The target is a CHCH domain-containing protein from Saprolegniaceae, or possibly one domain of it.

Target sequence: MDEVHKGTQGDSTVNWDALFQASCQKKACAIQWCLARNDYQEKRCKLELDAYKACCAQVKADHLAAQERSGA

Starting minibinder: SKKRRYKITIFGPDGSSVEIISKDGKAEIEADENYSDEKLIEAAKEAFAAFIEALNDDDDDDEEFFEKLKAIAPRINKQYLGIIATISPV

This is the structural model for those sequences.
């Protein structure tokens, strides 16, 4: 795990895992619980999987847009 | 053994995915063109090796093979935070 440059902005290395966990952890937990009770069968958990994927995509899009607004 | 009727799909948080499937009795891996997530790559390598081991017993029926896959997907999901491994029929 990156030893975060806590006071530094504009670093091109983004800790995407931390951003996804901060915003999408509930959805990640929901899909893991669904999988565990459905023998890990994807089709039984498609709604939860799609929600997680959509959440992560939104987090990435929001971060990149904010990054552009800050301007390097 | 002609084919096994189950595959493992592994999803990364960037929306990319990897499929591990049996074709002609051999394990094959099919990945999105643009995937570059290091965790997804490592999870796929581990799952692929385990899938090959699950295929080695030609006497297994599909139910026995499915049970072996149920040992793989939970391990991947526990070890790689944010990575989602699932099982699907082929």
């Amino acid at each position: 795990m990156d030893e975060v440059h806590k006071g530094t902005q504009g670093d091109s290395t983004v800790n995407w895992d931390a951003l996804f966990q901060a915003s999408c952890q509930k959805k990640a937990c929901a899909i893991q619980w669904c999988l565990a009770r459905n023998d890990y069968q994807e089709k039984r958990c498609k709604l939860e999987l799609d929600a997680y994927k959509a959440c992560c995509a939104q987090v990435k899009a929001d971060h990149l847009a904010a990054q552009e607004r800050s301007g390097a | 053994s002609k084919k096994r009727r189950y595959k493992i799909t592994i999803f990364g948080p960037d929306g990319s995915s990897v499929e591990i499937i049996s074709k002609d009795g051999k394990a094959e891996i099919e990945a999105d063109e643009n995937y570059s997530d290091e965790k997804l790559i490592e999870a796929a390598k581990e799952a692929f090796a385990a899938f090959i081991e699950a295929l080695n017993d030609d006497d297994d029926d599909d139910e026995e093979f499915f049970e072996k896959l149920k040992a793989i997907a939970p391990r991947i999901n526990k070890q790689y935070l944010g990575i989602i491994a699932t099982i699907s029929p082929v």

Every structure and binding change here is computed by a structure prediction model, and none is measured.

## Step 1: N77D and L81M

The variant carrying N77D and L81M is predicted to have far lower affinity than its parent, the starting design. In the parent, binder N77 lies against target Q32 and hydrogen bonds to it, while binder L81 rests on target Q21. The model cannot place the variant reliably, so there are no new contacts to compare. Aspartate adds a charge and gives up the amide's ability to donate a hydrogen bond, which may matter, but either swap could be responsible. Both are dropped.

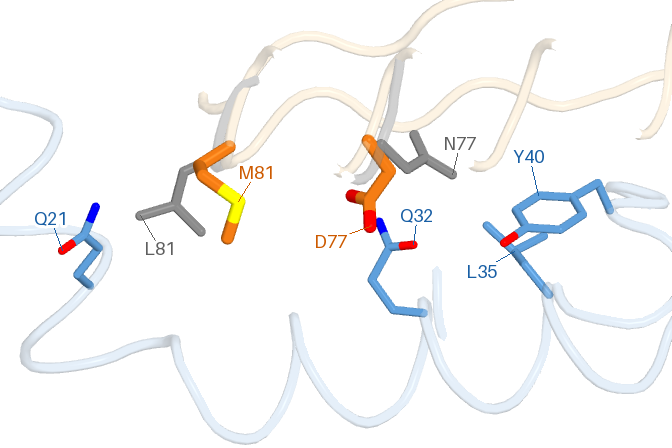
N77D and L81M are laid onto the parent's pose near target Q21, Q32, L35 and Y40, with old side chains in gray, new ones in orange and target residues in blue. Dashes in these pictures mark polar contacts in a single prediction; some don't hold up in repeat predictions, and the text doesn't count them.

## Step 2: P74M

For P74M, the model expects binding to rise. Position 74, in the binder's second helix, touches target Y40 both before and after the swap. Methionine's long, flexible side chain may fit the aromatic ring better, and removing a proline may also steady the helix. This variant becomes the parent.

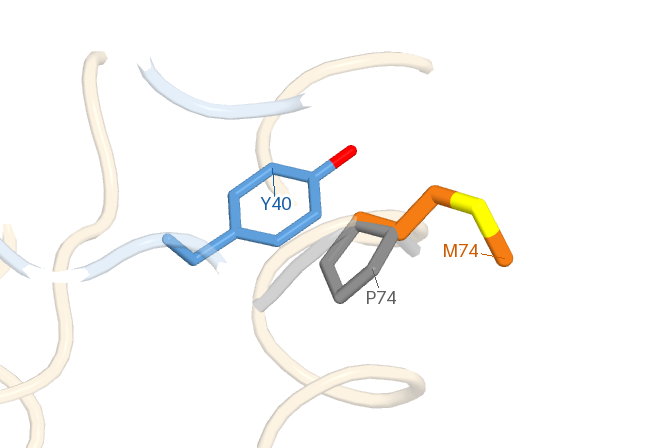
P74M is shown with target Y40.

## Step 3: K39R

Were the binder to take on K39R, the predicted result would be a loss of binding. K39, in the binder's first helix, forms a salt bridge with target D17. Arginine keeps the positive charge yet makes no lasting contact, and binder L81 also loses touch with target Q21. Charge alone seems insufficient here, perhaps because lysine's shape suits the approach to D17 better. The parent keeps K39.

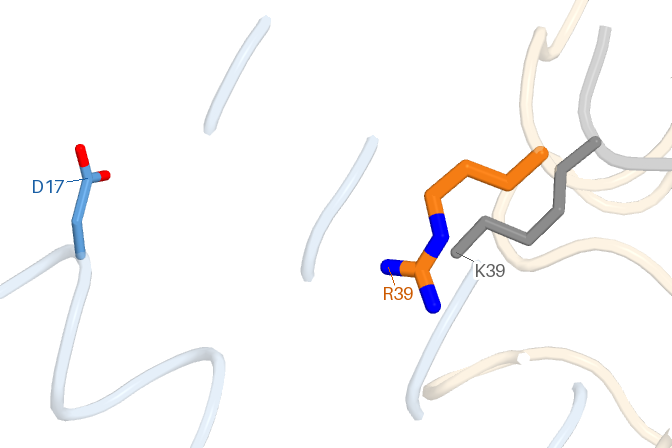
K39R is shown with target D17.

## Step 4: K70S

In the model, K70S is a strongly affinity-reducing change. From the second helix, binder K70 lies along target D39 and forms a salt bridge with it. Serine is short and uncharged, so it is unlikely to do either job, and the variant yields no trustworthy complex. This single swap suggests that the lysine is an important anchor, and K70 stays.

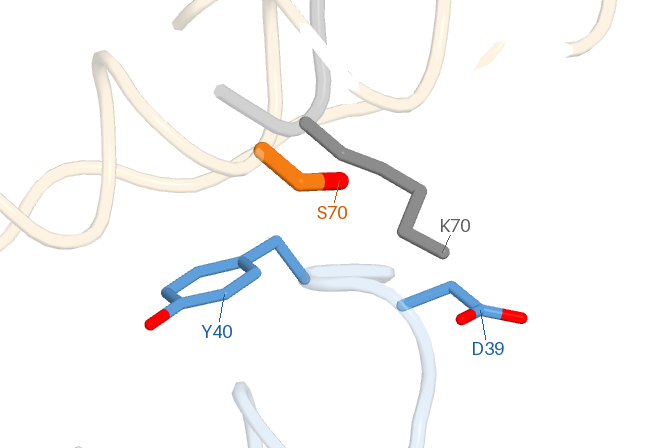
K70S is shown with target D39 and Y40.

## Step 5: F48Y and D60L

With F48Y and D60L together, the model expects binding to hold. Binder position 48 is in the first helix and position 60 is in a loop, and neither engages the target before or after. That probably explains why an added hydroxyl and a lost charge count for so little. The parent is unchanged.

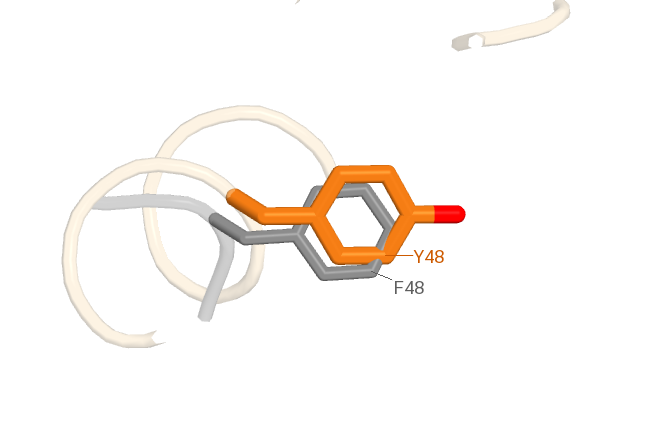
F48Y is shown, with no target residue close enough to draw.

## Step 6: F66Y and K70R

Adopting F66Y and K70R would leave predicted binding about the same. In the parent's second helix, F66 leans on target D39, whereas the new tyrosine hydrogen bonds to that residue's backbone. Binder R70 preserves the lysine's packing and salt bridge with D39 and also reaches target Y40. Set beside K70S, this suggests that a long, positive side chain is what position 70 needs. The new contacts bring no clear gain, and neither swap is kept.

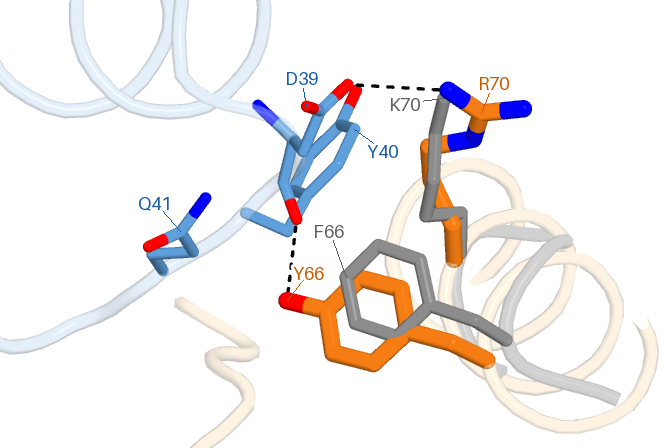
F66Y and K70R are shown with target D39, Y40 and Q41.

## Step 7: F11N and A85G

The F11N and A85G variant shows a large drop in modelled affinity. F11, on the binder's first strand, sits against target E42 and L49. Asparagine still touches L49 and gains packing and a hydrogen bond with target K53, but it loses E42. Binder position 85, on the fourth strand, only grazes target L35 and Y40 as either residue.

A small amide may be a poor substitute for a broad hydrophobic ring, and glycine may loosen the strand. The two effects cannot be separated, and both swaps are discarded.

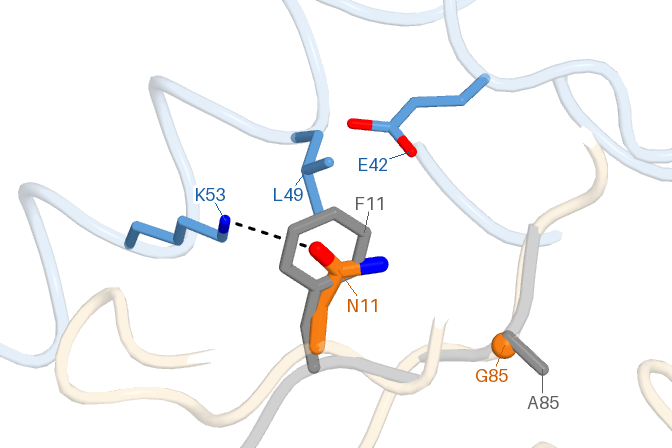
F11N and A85G are shown with target E42, L49 and K53.

## Step 8: E67K

For E67K, the model expects little change in binding. Although it belongs to the same binder helix as K70, position 67 has no persistent contact with the target as glutamate or lysine. Reversing a charge probably achieves little without a partner within reach. The parent retains E67.

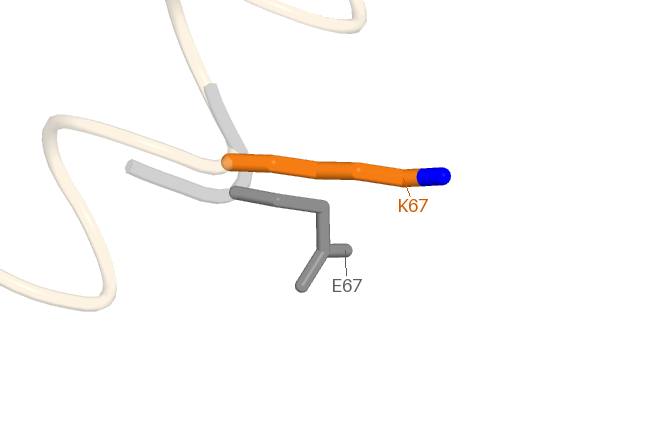
E67K is shown, with no target residue close enough to draw.

## Step 9: N77Y

If the binder took on N77Y, the predicted loss of binding would be large. In the second helix, tyrosine still lies against target Q32 and now reaches target A28, but the asparagine's hydrogen bond to Q32 is gone. Nearby, binder M74 loses its contact with target Y40 while binder K70 picks one up, so the bulky ring may be displacing its neighbors. Together with step 1, this points to a preference for a compact, neutral amide, and N77 stays.

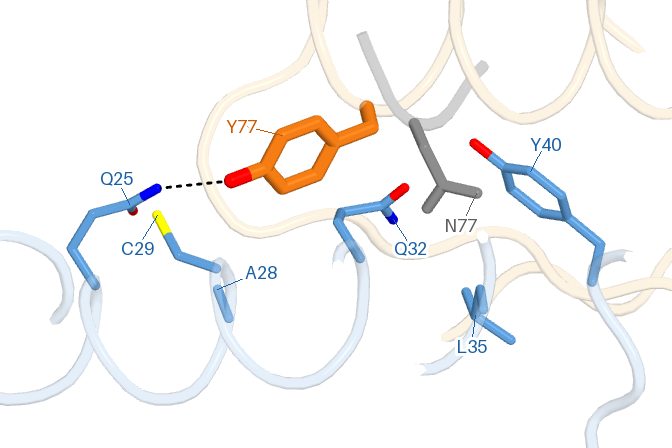
N77Y is shown with target Q25, A28, C29, Q32, L35 and Y40.

## Step 10: I84T and I87E

The pairing of I84T and I87E is predicted to be strongly affinity-reducing. Both positions lie on the binder's fourth strand. I84 nestles among target I31, L49 and Y52, while I87 rests on target Y40 and makes backbone-to-backbone hydrogen bonds with Y40 and E42.

The model finds no dependable placement for the variant. Threonine would put a smaller, polar group in a hydrophobic patch, and glutamate would bring negative charge near target E42. Either could explain the result, and both isoleucines remain.

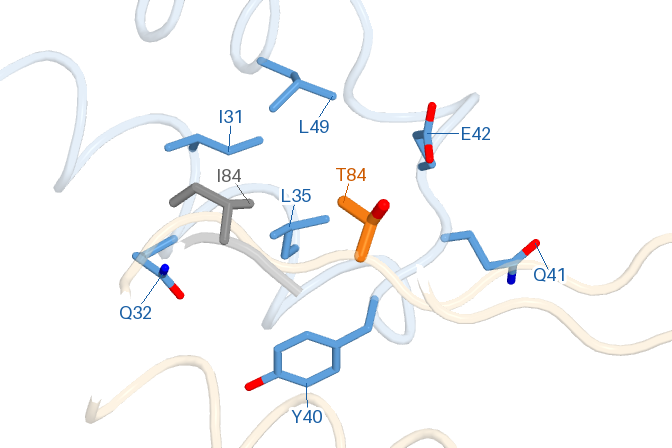
I84T is laid onto the parent's pose among target I31, Q32, L35, Y40, Q41, E42 and L49.

## Step 11: K39H and A85Q

For K39H with A85Q, the model expects binding to fall sharply, and it cannot settle on a bound arrangement. Histidine is shorter than lysine and mostly neutral, so it would be unlikely to maintain the salt bridge to target D17. Glutamine needs much more room than binder A85, which just brushes target L35 and Y40, and it might crowd them. Neither explanation is tested alone, and the parent stands.

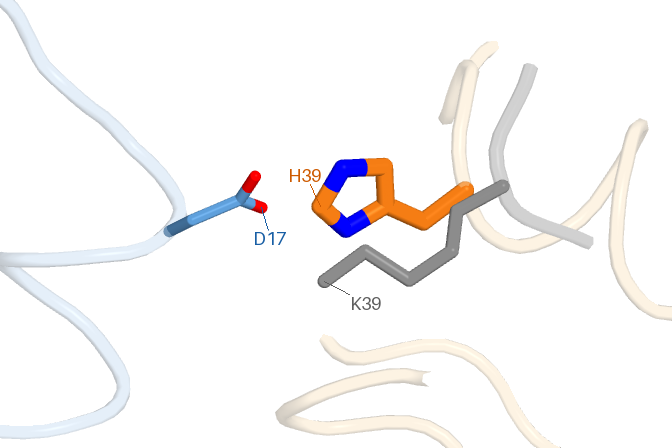
K39H is shown with target D17.

## Step 12: E64D and M74P

Were the binder to acquire E64D and M74P, it would be expected to bind far more weakly. Position 64, in the second helix, stays clear of the target as either acid. Position 74 returns to proline and still touches target Y40, so the contacts do not explain the drop. Its direction agrees with step 2, though aspartate, which suits helices less well than glutamate, may contribute. The parent keeps E64 and M74.

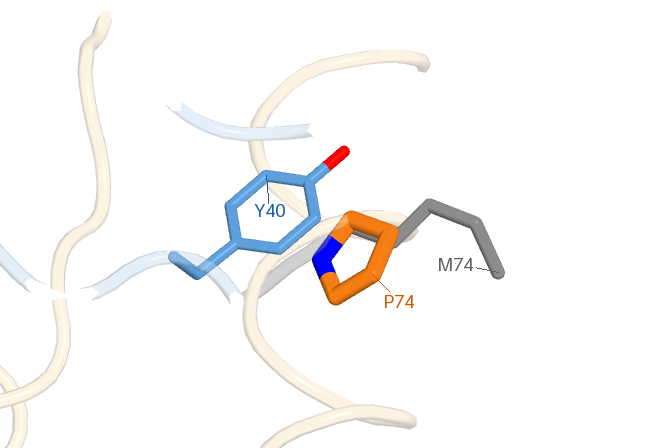
M74P is shown with target Y40.

## Step 13: N34D

By the model's estimate, N34D is an affinity-neutral change. This binder loop position makes no sustained target contact in either form, so the added negative charge apparently has little to attract or repel. The swap is not carried forward.

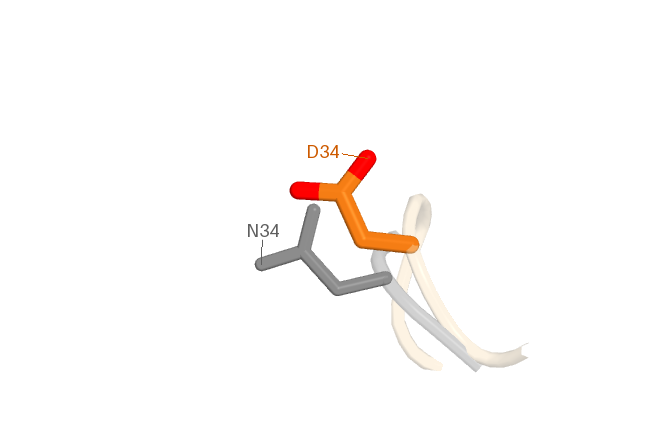
N34D is shown, with no target residue close enough to draw.

## Step 14: K70N and I84M

With K70N and I84M, the model expects a steep fall in binding and offers no credible pose. Asparagine cannot reproduce binder K70's salt bridge with target D39. At binder position 84, methionine remains hydrophobic but lacks the branched shape that isoleucine presents to target I31, L49 and Y52. Since K70S was so damaging on its own, losing the lysine could be enough, which leaves the effect of I84M uncertain. Both swaps are dropped.

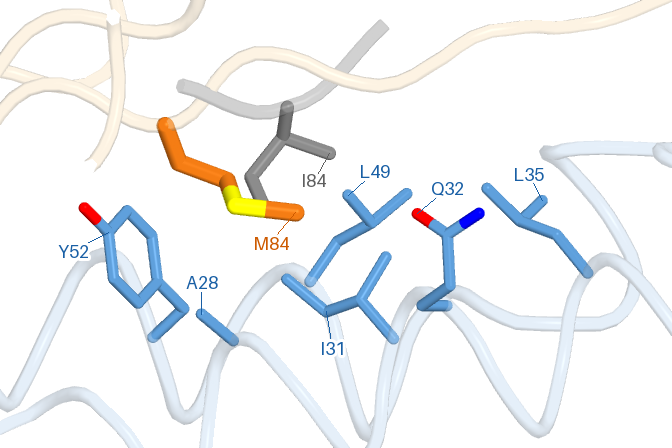
I84M is shown with target A28, I31, Q32, L35, L49 and Y52.

## Step 15: K39Y

Giving the binder K39Y would result in weaker predicted binding. Tyrosine lies against target D17 but cannot form the lysine's salt bridge. Binder D37 also comes close to D17, bringing two negative charges together, while binder N77 gains a contact with target Y40. The added packing does not appear to offset the poorer charge pairing, and K39 stays.

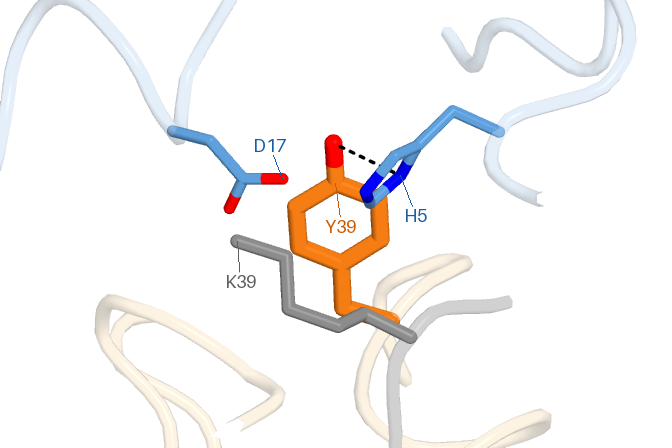
K39Y is shown with target H5 and D17.

## Step 16: K39N

The K39N variant is also predicted to be affinity-reducing. The short, neutral asparagine gives up the salt bridge to target D17 and finds no regular partner. None of the replacements tried at binder position 39 has been seen to preserve that bridge, which suggests that lysine's charge and geometry both help in this parent. The lysine is retained.

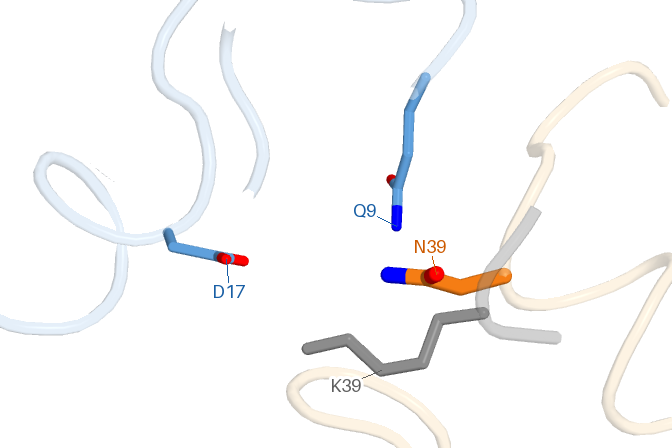
K39N is shown with target Q9 and D17.

## Step 17: D60L and G82M

For D60L with G82M, the model expects binding to rise. Binder position 60 remains away from the target. In the loop before the binder's fourth strand, G82 offers only a backbone hydrogen bond to target Y52. Methionine keeps that bond and spreads its side chain over target F20, Q21, C24, Q25 and A28, covering helical surface that glycine cannot reach. G82M is the likelier source of the gain, since D60L was part of a neutral pair in step 5, but it is never tested alone.

Other contacts shift too. Binder D14 gains a backbone hydrogen bond with target K60, and binder N77's hydrogen bond to target Q32 gives way to one involving the backbone. Binder K39 loses its salt bridge with target D17 as binder D37 draws near that acid, so the bridge is apparently dispensable in this setting. Both swaps enter the new parent.

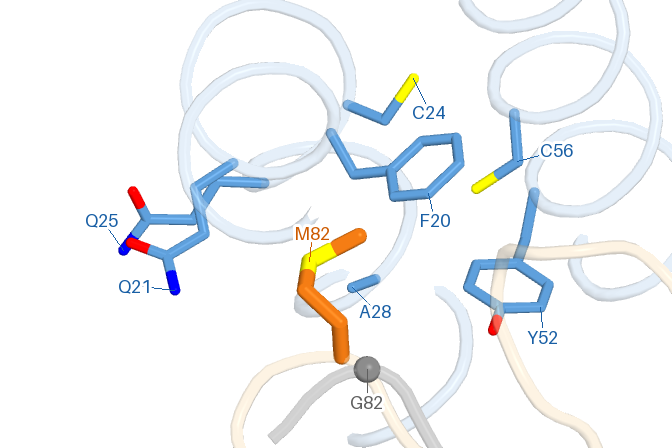
G82M is shown with target F20, Q21, C24, Q25, A28, Y52 and C56.

## Step 18: D37S and Q79K

Were the binder to take on D37S and Q79K, no real change in binding would be expected. Serine at binder loop position 37 removes the like-charge encounter with target D17, and binder K39 regains its salt bridge there. Position 79, in the second helix, stays out of contact as either residue. Meanwhile, binder L81 loses a backbone hydrogen bond to target Q32. These changes may cancel, or each may simply be small. The parent is unchanged.

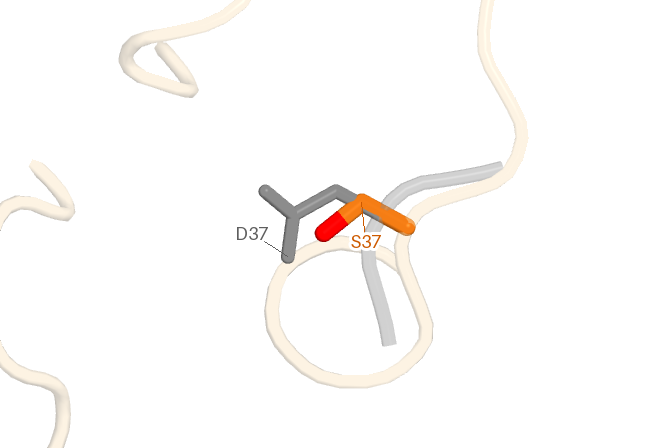
D37S is shown, with no target residue close enough to draw.

## The resulting design

The best design is the variant from step 17, carrying D60L, P74M and G82M. It is predicted to bind far better than the starting design, with a confidently modelled interface.

Final sequence: SKKRRYKITIFGPDGSSVEIISKDGKAEIEADENYSDEKLIEAAKEAFAAFIEALNDDDLDDEEFFEKLKAIAMRINKQYLMIIATISPV

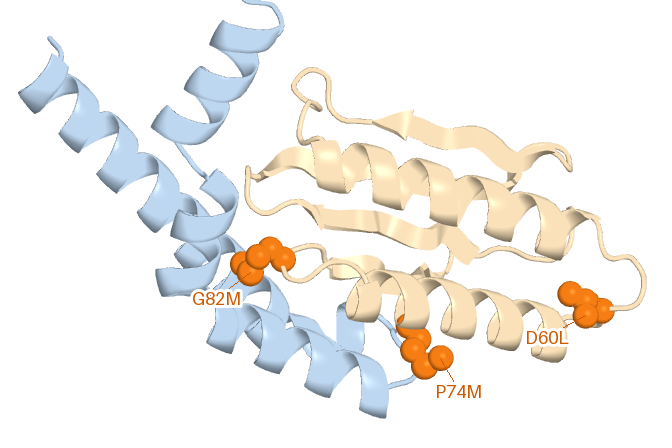
The final complex is shown with the target in pale blue, the binder in pale orange and the side chains that differ from the start as orange spheres.

## What this target wants

The predictions favor hydrophobic coverage of the target's helices. That means methionine at binder position 82 over target F20 through A28, and isoleucine at 84 against target A28, I31, Q32 and Y52. An aromatic ring at binder position 11 covers target E42, L49 and K53. The evidence for all three comes from paired swaps.

Around the target's D39 and Y40 loop, the model prefers a long, positive side chain at binder position 70, an aromatic at 66 and methionine over proline at 74. Binder I87 holds the backbone of target Y40 and E42, and binder T86, never varied, hydrogen bonds to E42. Asparagine at binder position 77 suits target Q32. Lysine is the best residue tried at binder position 39, although its bridge to target D17 is absent from the final model.

The predictions argue against short, neutral residues at binder position 70 and a bulky ring at 77. Less directly, they discourage an acid at 77, polar replacements at 11, 84 and 87, and glycine or glutamine in place of A85. Swaps away from the interface offer little expected benefit, and an extra hydrogen bond or salt bridge does not by itself promise a better score.